The surface this antibody Fv covers on NADH dehydrogenase subunit E from Roseobacteraceae combines a helical face, short strands joined by a glycine-rich turn, and the N-terminus. It offers hydrophobic side chains, exposed backbone and several charged groups.

Target sequence: MKRMMAAASAGLVLTLGACIAPPEGVNPEDVQEYKLAAASIGCEMATEADFQPVELQAGLTREQSTGITSYLLSKGEAERLPGGGVKLTTGACS

Starting binder: VH: QVQLVQSGAEVKKPGASVKVSCKAFGYFFPVSETHWVRQAPGQGLEWVGWIFPLDGQTNYAQKFQGRVTMTRDTSISTAYMELSRLRSDDTAVYYCARLVSGYILDAIWGQGTMVTVSS VL: DIQMTQSPSSVSASVGDRVTIACRASESIDDDLNWYQQRPGKAPQLLIYAASNLASGVPSRFSGSGSGTDFTLTINSLQPEDFATYYCQQFYTENPTFGGGTKLEIK

Modelled complex:
């Protein structure tokens, strides 16, 4: 099954220029651990079952992991998959 | 059990706004698009738009651009559609839905919310 | 946007009949087409996804075929509960669009 990518979404967010902060209680090391954990499962997270191992590995709550995901989307370091889910596009996932 | 539950029927006057809610159960709401589709009495299905709840990105049908606003509250797994400057031809049943995608091989529709616009 | 044209707009048939409904896309959508059944007063329900795959719980008398621009829904041995309106819908683009519907009525 195929859908056209929402190709503009990640890059457009970055061009708005505001400094986007990580979620409360999340430091840069947590963001790095999240990225490494996501890479270990193949960089794509479409269901709760994809988020659970990332959260366990990075020591994050669901709230923190979704906050980091939203943060990375705003920075263009992740992108929305057509129809749902996200894919990291930075670090080991580039 | 996967389901979508919508708010109750609305009666509005022309020029008003309406906001319909859609609460999701049984699936991971933040990373699935929530679609809105309407059906005027005796007519076919008309896509209104979708929202991606995680970051709030929206995509609206051209016909509704400038009059529709889709929002969400992920903490309660709820999507919202607000339609402004209502007119009589906005009278319809409004559905929310999770549609088929590359990662989702089923479709779930809410029960529908009748919005009636009359003087 | 991709326009979806259904034909016929309505069809009259008897229980036991075989019915076919056509859906044509204005441009190729590969197999990214769904079929829905809508009974009066109810939300649509998925019948077929990706042109030819039966959704969970759908009877085997329903089948879908086609790719590219031309698609067909077939109902073999029509049952009383099959009298409803049927819609096709493309999901090839981020702007899904629906066909105009085909109303299936009892003769």
């Amino acid at each position: 099954m195929k859908r056209m990518m929402a190709a503009a979404s990640a890059g457009l967010v970055l061009t708005l220029g505001a400094c986007i902060a990580p979620p409360e209680g999340v430091n840069p090391e947590d963001v790095q651990e999240y990225k490494l954990a996501a890479a270990s499962i193949g960089c794509e997270m479409a269901t709760e079952a994809d988020f659970q191992p990332v959260e366990l590995q990075a020591g994050l709550t669901r709230e923190q992991s979704t906050g980091i995901t939203s943060y990375l989307l705003s920075k263009g370091e992740a992108e929305r998959l057509p129809g749902g889910g996200v894919k990291l596009t930075t670090g080991a996932c580039s | 059990q996967v389901q979508l539950v919508q708010s109750g029927a609305e009666v509005k006057k022309p020029g008003a706004s309406v906001k319909v809610s859609c609460k999701a159960f049984g699936y991971f709401f933040p990373v699935s698009e929530t679609h809105w589709v309407r059906q005027a009495p005796g007519q076919g299905l008309e896509w209104v738009g979708w929202i991606f709840p995680l970051d709030g990105q929206t995509n609206y049908a051209q016909k509704f651009q400038g009059r529709v606003t889709m929002t969400r509250d992920t903490s309660i797994s709820t999507a919202y559609m607000e339609l402004s400057r209502l007119r009589s031809d906005d009278t319809a049943v409004y559905y929310c839905a999770r549609l088929v995608s590359g990662y989702i091989l089923d479709a779930i529709w809410g029960q529908g919310t009748m919005v009636t616009v009359s003087s | 946007d991709i326009q979806m044209t259904q034909s016929p707009s309505s069809v009259s048939a008897s229980v036991g009949d075989r019915v076919t409904i056509a859906c044509r896309a204005s441009e190729s959508i590969d197999d990214d087409l769904n079929w829905y059944q809508q009974r009066p007063g109810k939300a649509p329900q998925l019948l077929i996804y990706a042109a030819s795959n039966l959704a969970s719980g759908v009877p085997s008398r329903f089948s879908g075929s086609g790719s590219g621009t031309d698609f067909t829904l077939t109902i073999n041995s029509l049952q009383p509960e099959d009298f409803a309106t049927y819609y096709c819908q493309q999901f090839y683009t981020e702007n899904p669009t629906f066909g105009g519907g085909t109303k299936l009525e009892i003769k």

All structures and binding effects described here are predicted by computation, not measured. Binder residues carry H: or L: for the heavy or light chain, numbered sequentially along each, and target residues have no prefix. The incumbent is the best design so far, on which each round builds.

## Round 1: H:G102P and H:Y103R

In CDR-H3, H:G102 has no stable contact, while H:Y103 hydrogen-bonds to E44 and rests on A46 and L81. With both mutations, predicted binding goes up, and the variant becomes the incumbent. The binder shifts, H:P102 grazes P82, and H:R103 keeps none of the tyrosine's contacts. Lost contacts hardly explain a gain, though proline may stiffen the loop usefully.

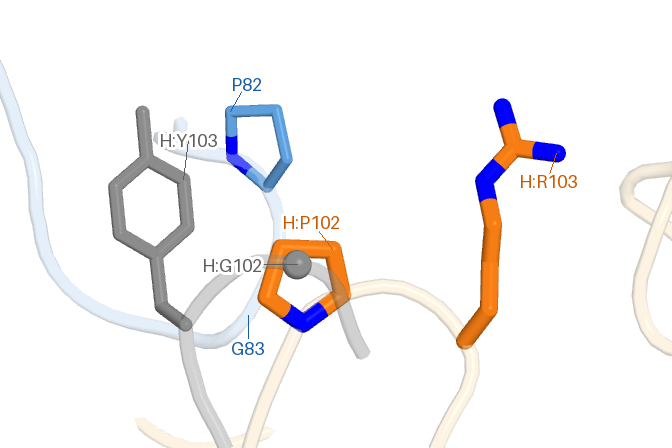
H:G102P and H:Y103R near P82 and G83, with old side chains in gray overlaid on the new pose, new ones in orange and target residues in blue. Only one of the repeated predictions is pictured each time, with dashes for its possible hydrogen bonds; some don't hold up in repeat predictions, and the text doesn't count them.

## Round 2: H:F28Y, H:F52L and H:L54V

H:F28 lies against F51, R62 and T66, H:F52 against R80 and V86, and H:L54 against T69, S70 and L73. Predicted affinity after these mutations stands far below the incumbent's. H:Y28 and the H:V54 backbone gain hydrogen bonds, but H:L52 loses V86 and H:V54 loses L73. The new bonds apparently cannot replace the hydrophobic packing.

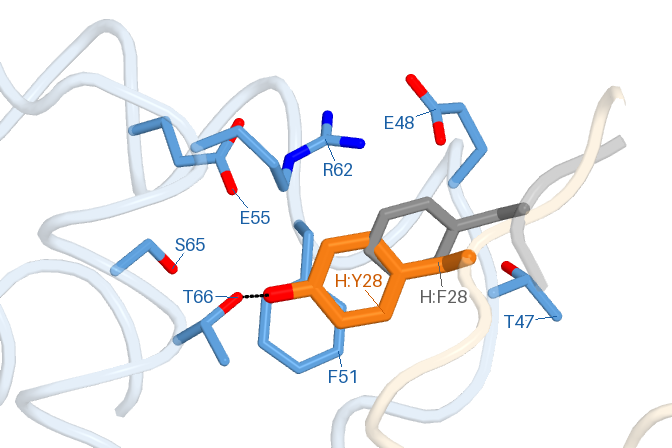
H:F28Y beside F51, R62 and T66.

## Round 3: H:L54N and H:D55T

H:L54 covers T69, S70 and L73, and H:D55 just reaches L73. Under these mutations, modelled binding is worse. H:N54 hydrogen-bonds to S70 and both new residues meet L73, but a polar amide is probably a poorer cover for this helix than leucine.

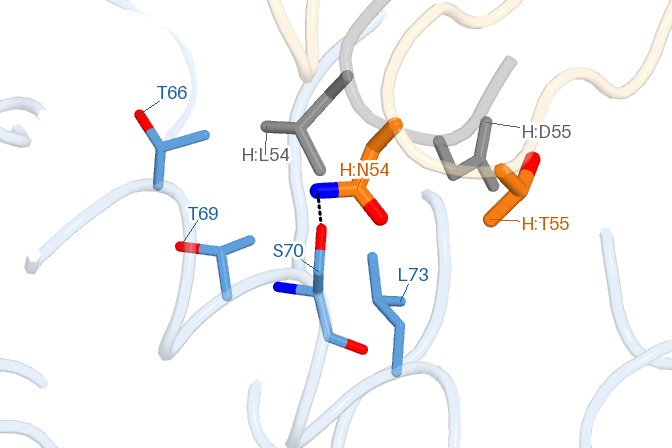
H:L54N and H:D55T along T69, S70 and L73.

## Round 4: H:D55F

The aspartate at the edge of L73 now changes alone. The variant's predicted binding falls far short of the incumbent's. No reliable pose emerges to explain this, although a bulky ring may not fit this part of CDR-H2.

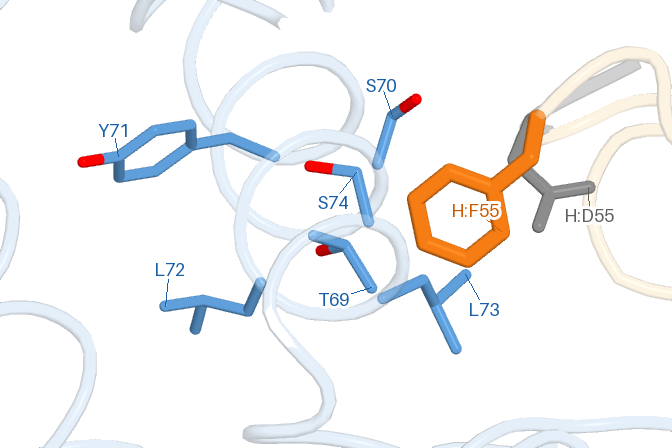
H:D55F overlaid on the incumbent's pose near S70 and L73.

## Round 5: H:P102A

H:P102 touches P82 only lightly. In the alanine mutant, computed binding is greatly diminished. H:A102 makes no lasting contact, and so large a cost for so small a contact suggests that proline acts by shaping the loop.

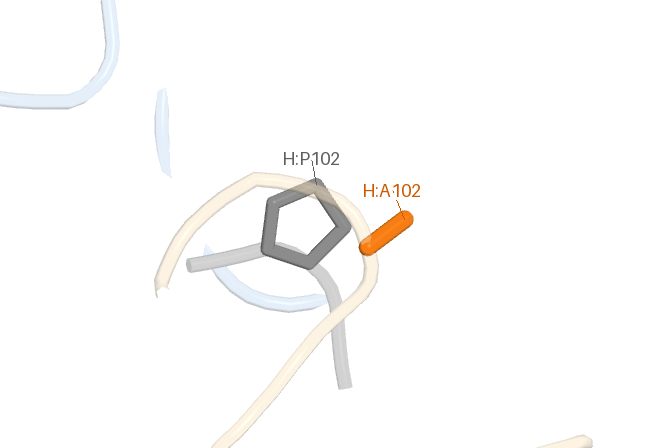
H:P102A with the old binder overlaid on the new pose and no target residue close enough to draw.

## Round 6: H:F52Y and H:S101N

H:F52 sits on R80 and V86, and H:S101 brushes G83. These mutations are expected to leave the binder much less able to bind. The complex cannot be modelled with confidence, so the cause stays open.

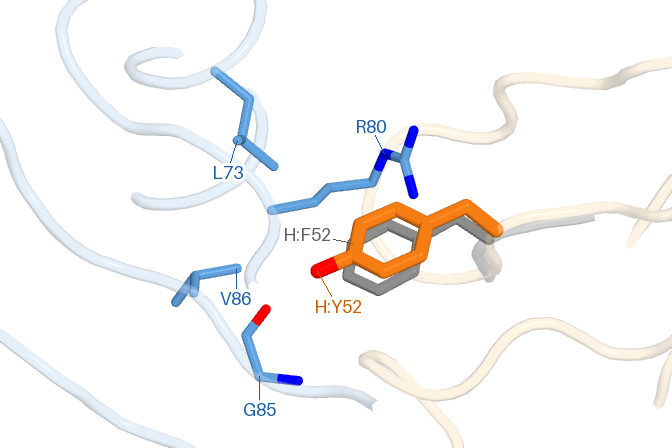
H:F52Y overlaid on the incumbent's pose near R80 and V86.

## Round 7: H:V31H, H:F52Y and H:P102Y

H:V31 contacts A46 and F51 and shares a backbone hydrogen bond with G85, while H:F52 covers R80 and V86 and H:P102 grazes P82. With all three replaced, predicted binding drops steeply. H:H31 trades A46 for T69, H:Y52 trades V86 for G84, and H:Y102 reaches E44, L81 and P82. Losing the V86 contact and proline's restraint may outweigh these additions.

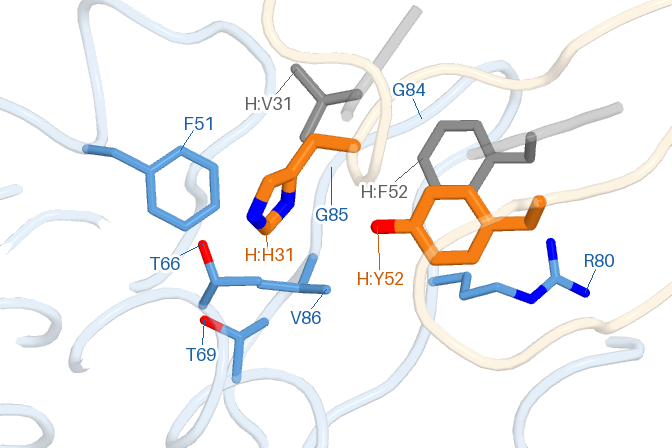
H:V31H and H:F52Y among F51, T69, R80 and V86.

## Round 8: H:F52Y

This mutation adds only a hydroxyl to the ring lying on R80 and V86. Computed affinity stands far below the incumbent's. H:Y52 hydrogen-bonds to the G85 backbone but leaves V86, which H:V31 now touches, and H:W50 loses R80. Satisfying the hydroxyl probably pulls the ring from its hydrophobic seat, which could also account for rounds 6 and 7.

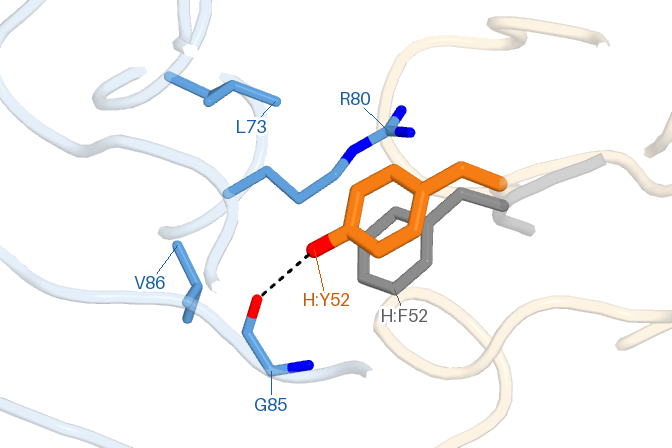
H:F52Y beside R80, G85 and V86.

## Round 9: H:F28P and H:F52R

H:F28 covers F51, R62 and T66, and H:F52 covers R80 and V86. Without the two rings, predicted binding is much worse. The pose is uncertain, but arginine next to R80 would plausibly be repelled, and proline may distort CDR-H1.

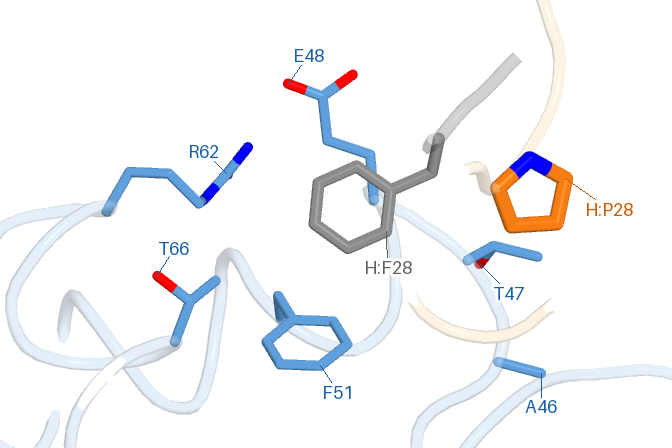
H:F28P overlaid on the incumbent's pose near F51, R62 and T66.

## Round 10: H:V31H, H:Q57E and H:V100Q

H:V31 meets A46, F51 and G85, H:Q57 hydrogen-bonds to R80, and H:V100 has no regular partner. In predicted binding, the variant trails the incumbent badly. No dependable pose shows why, though histidine may be too large for the valine's niche.

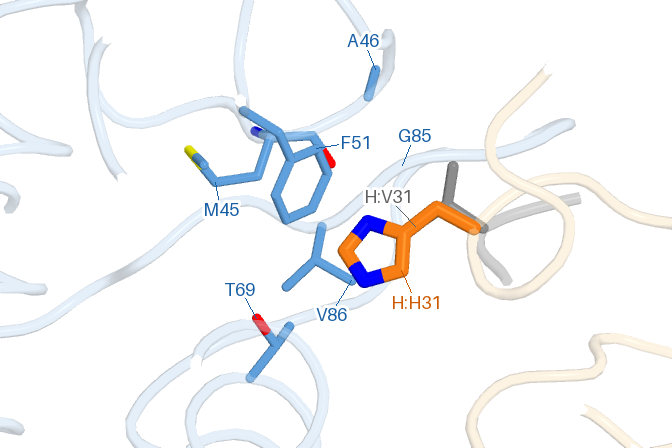
H:V31H near A46, F51 and G85.

## Round 11: H:D55G and H:P102D

The outgoing residues lightly touch L73 and P82, respectively. The mutant's modelled binding is diminished. The binder shifts, both new residues make only glancing contacts, and H:Q57 loses its hydrogen bond to R80. Both mutations free the backbone, which may loosen the loops.

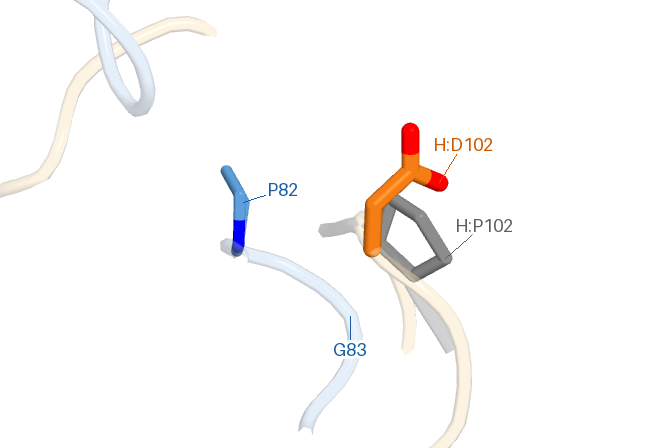
H:P102D near P82 and G83, with the old binder overlaid on the new pose.

## Round 12: H:F52L and H:L54K

H:F52 rests on R80 and V86, and H:L54 on T69, S70 and L73. The variant is predicted to be far less able to bind. It adopts no convincing pose; removing a ring and bringing a charge near L73 may together undo the hydrophobic grip of CDR-H2.

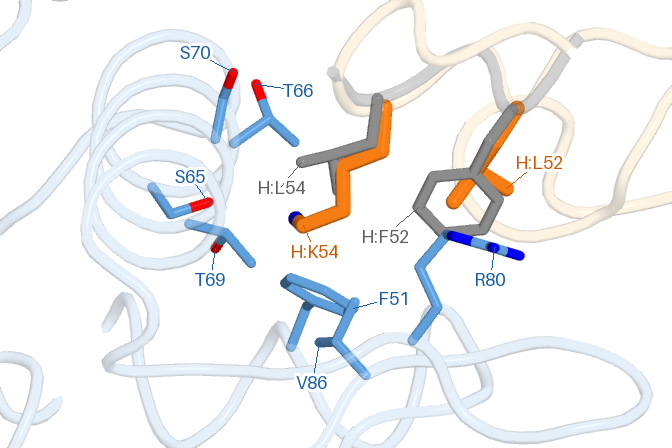
H:F52L and H:L54K overlaid on the incumbent's pose near T69, S70, R80 and V86.

## Round 13: H:L99Q

H:L99, in CDR-H3, has no persistent contact with the target. With glutamine, predicted binding rises, and this mutation joins those of round 1 in the incumbent. H:Q99 lies against G83, H:E33 gains packing with R80 and P82, and H:L54 trades S70 for T66. A polar side chain probably suits the turn's exposed backbone.

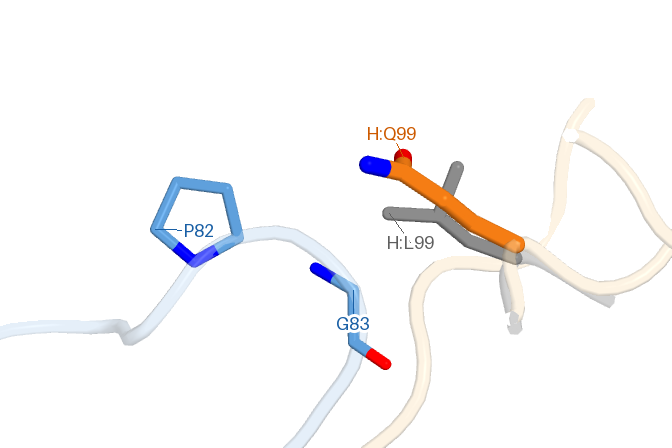
H:L99Q beside P82 and G83.

## Round 14: H:Q57Y

H:Q57 now only brushes R80. Predicted affinity after the mutation stands about level with that of the incumbent, which is retained. In a shifted pose, H:Y57 lies against R80, whose salt bridge passes from H:E33 to H:D55. Gains and losses seem to cancel.

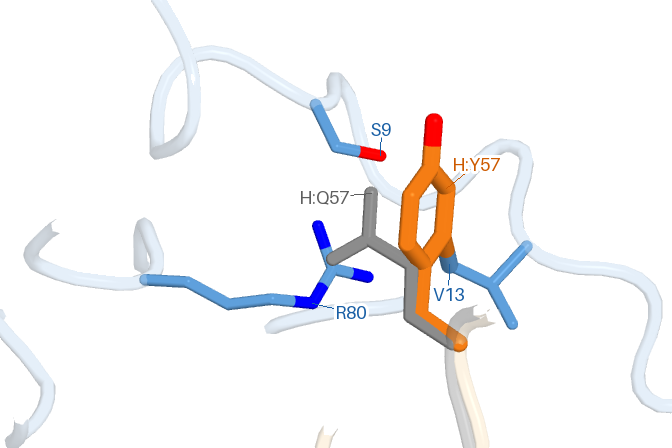
H:Q57Y near S9, V13 and R80, with the old binder overlaid on the new pose.

## Round 15: H:F28I and H:F52W

H:F28 contacts E48, F51 and R62, and H:F52 contacts R80 and V86. Under these mutations, computed binding is essentially unaffected, and the incumbent stays. Although the pose moves, both residues keep their partners, with H:I28 adding T47 and H:W52 adding G84. Tryptophan may be tolerated because it keeps an aromatic face on both R80 and V86.

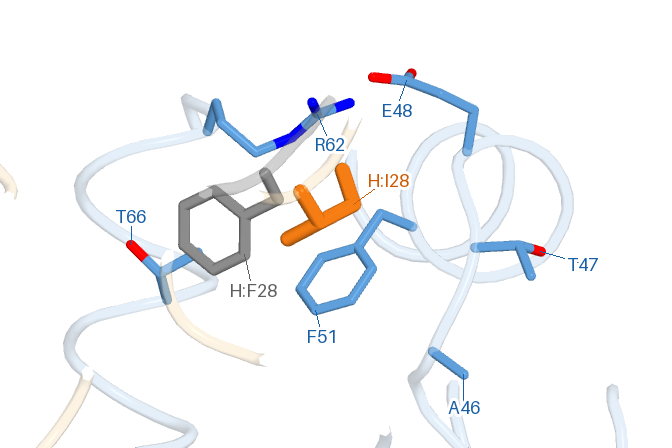
H:F28I near T47, E48, F51 and R62, with the old binder overlaid on the new pose.

## Round 16: H:F52L, H:S101G and H:P102T

H:F52 spans R80 and V86, while H:S101 and H:P102 skim P82 and G83. The variant greatly underperforms the incumbent in predicted binding. There is no trustworthy pose to interpret, but a missing ring and a more flexible CDR-H3 would fit earlier losses.

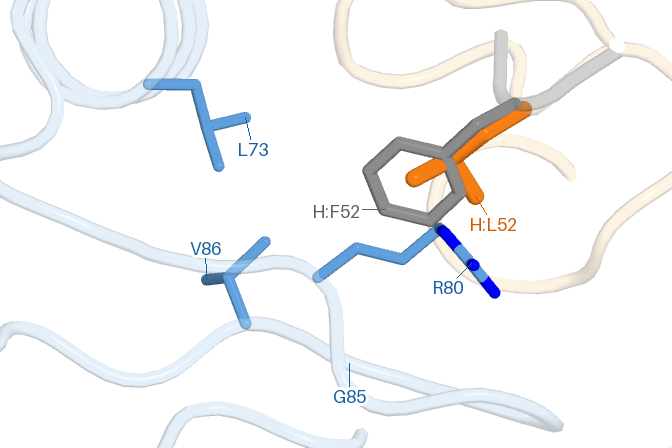
H:F52L overlaid on the incumbent's pose near R80 and V86.

## Round 17: H:Q57Y, L:F91S and L:N95P

H:Q57 grazes R80, and neither CDR-L3 residue holds a stable contact in the incumbent. The mutant's predicted binding is enhanced, and all three mutations are carried forward. H:Y57 rests on R80, L:S91 just reaches M1, and L:P95 has no steady partner. As the binder shifts, H:E33 moves its salt bridge from R80 to R3, which H:W50 also contacts. Since H:Q57Y alone is neutral, the gain appears to need at least one light-chain mutation, perhaps to reshape CDR-L3 for the target's N-terminus.

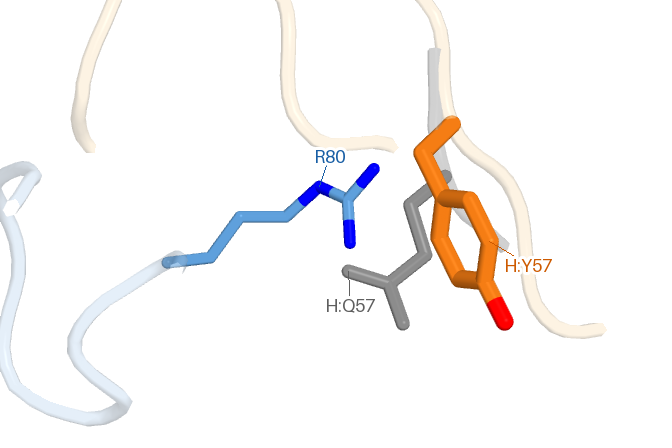
H:Q57Y beside R80.

## Round 18: H:Y57S and H:P102F

H:Y57 lies on R80, while H:P102 contacts G83 and shares a backbone hydrogen bond with M1. These mutations are expected to leave the binder much less able to bind. The pose changes, H:S57 scarcely reaches R80, and H:F102 meets P82 instead of M1 and G83. H:E33 regains its salt bridge with R80, but H:W50 loses R3 and H:F52 loses V86, suggesting that the disturbance spreads across the interface.

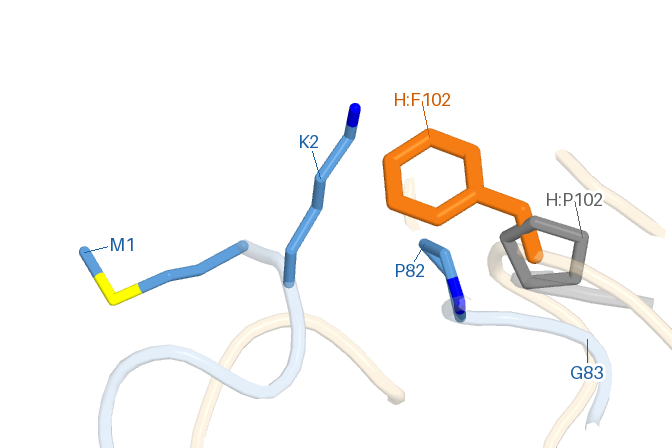
H:P102F near M1, K2, P82 and G83.

## What the target wants

The best design is that of round 17, carrying H:Q57Y, H:L99Q, H:G102P, H:Y103R, L:F91S and L:N95P. It is predicted to bind far better than the start, with a confidently modelled interface.

Final binder: VH: QVQLVQSGAEVKKPGASVKVSCKAFGYFFPVSETHWVRQAPGQGLEWVGWIFPLDGYTNYAQKFQGRVTMTRDTSISTAYMELSRLRSDDTAVYYCARQVSPRILDAIWGQGTMVTVSS VL: DIQMTQSPSSVSASVGDRVTIACRASESIDDDLNWYQQRPGKAPQLLIYAASNLASGVPSRFSGSGSGTDFTLTINSLQPEDFATYYCQQSYTEPPTFGGGTKLEIK

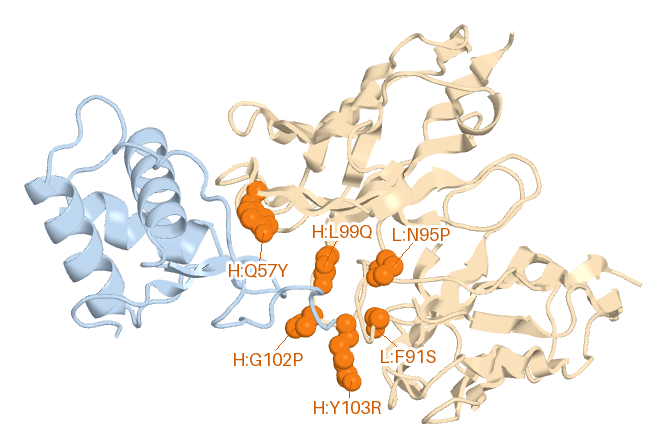
The whole final complex, with the target in pale blue, the binder in pale orange and side chains that differ from the start as orange spheres.

The predictions favor hydrophobic side chains on the helical face, with H:F28 and the compact H:V31 around F51, and H:L54 along T66, T69 and S70. Against R80 and V86 they favor the aromatic H:F52, with tryptophan tolerated at least alongside H:F28I. At the P82 and G83 turn, they prefer the polar H:Q99 and the rigid H:P102.

In the best model, acidic and aromatic residues pair up at two target arginines: H:D55 and H:Y57 at R80, and H:E33, L:E94 and H:W50 at R3. Backbone hydrogen bonds from H:V31 to G85, and from L:Y92 and L:E94 to K2, complete the fit.

The predictions most clearly disfavor H:F52Y, H:D55F and H:P102A, each costly alone. On the weaker evidence of combined mutations, they also discourage non-aromatic replacements for H:F52, smaller or polar ones for H:L54, histidine for H:V31, and the other substitutes tried for H:P102. Here an added hydrogen bond does not appear to repay lost hydrophobic packing or loop shape.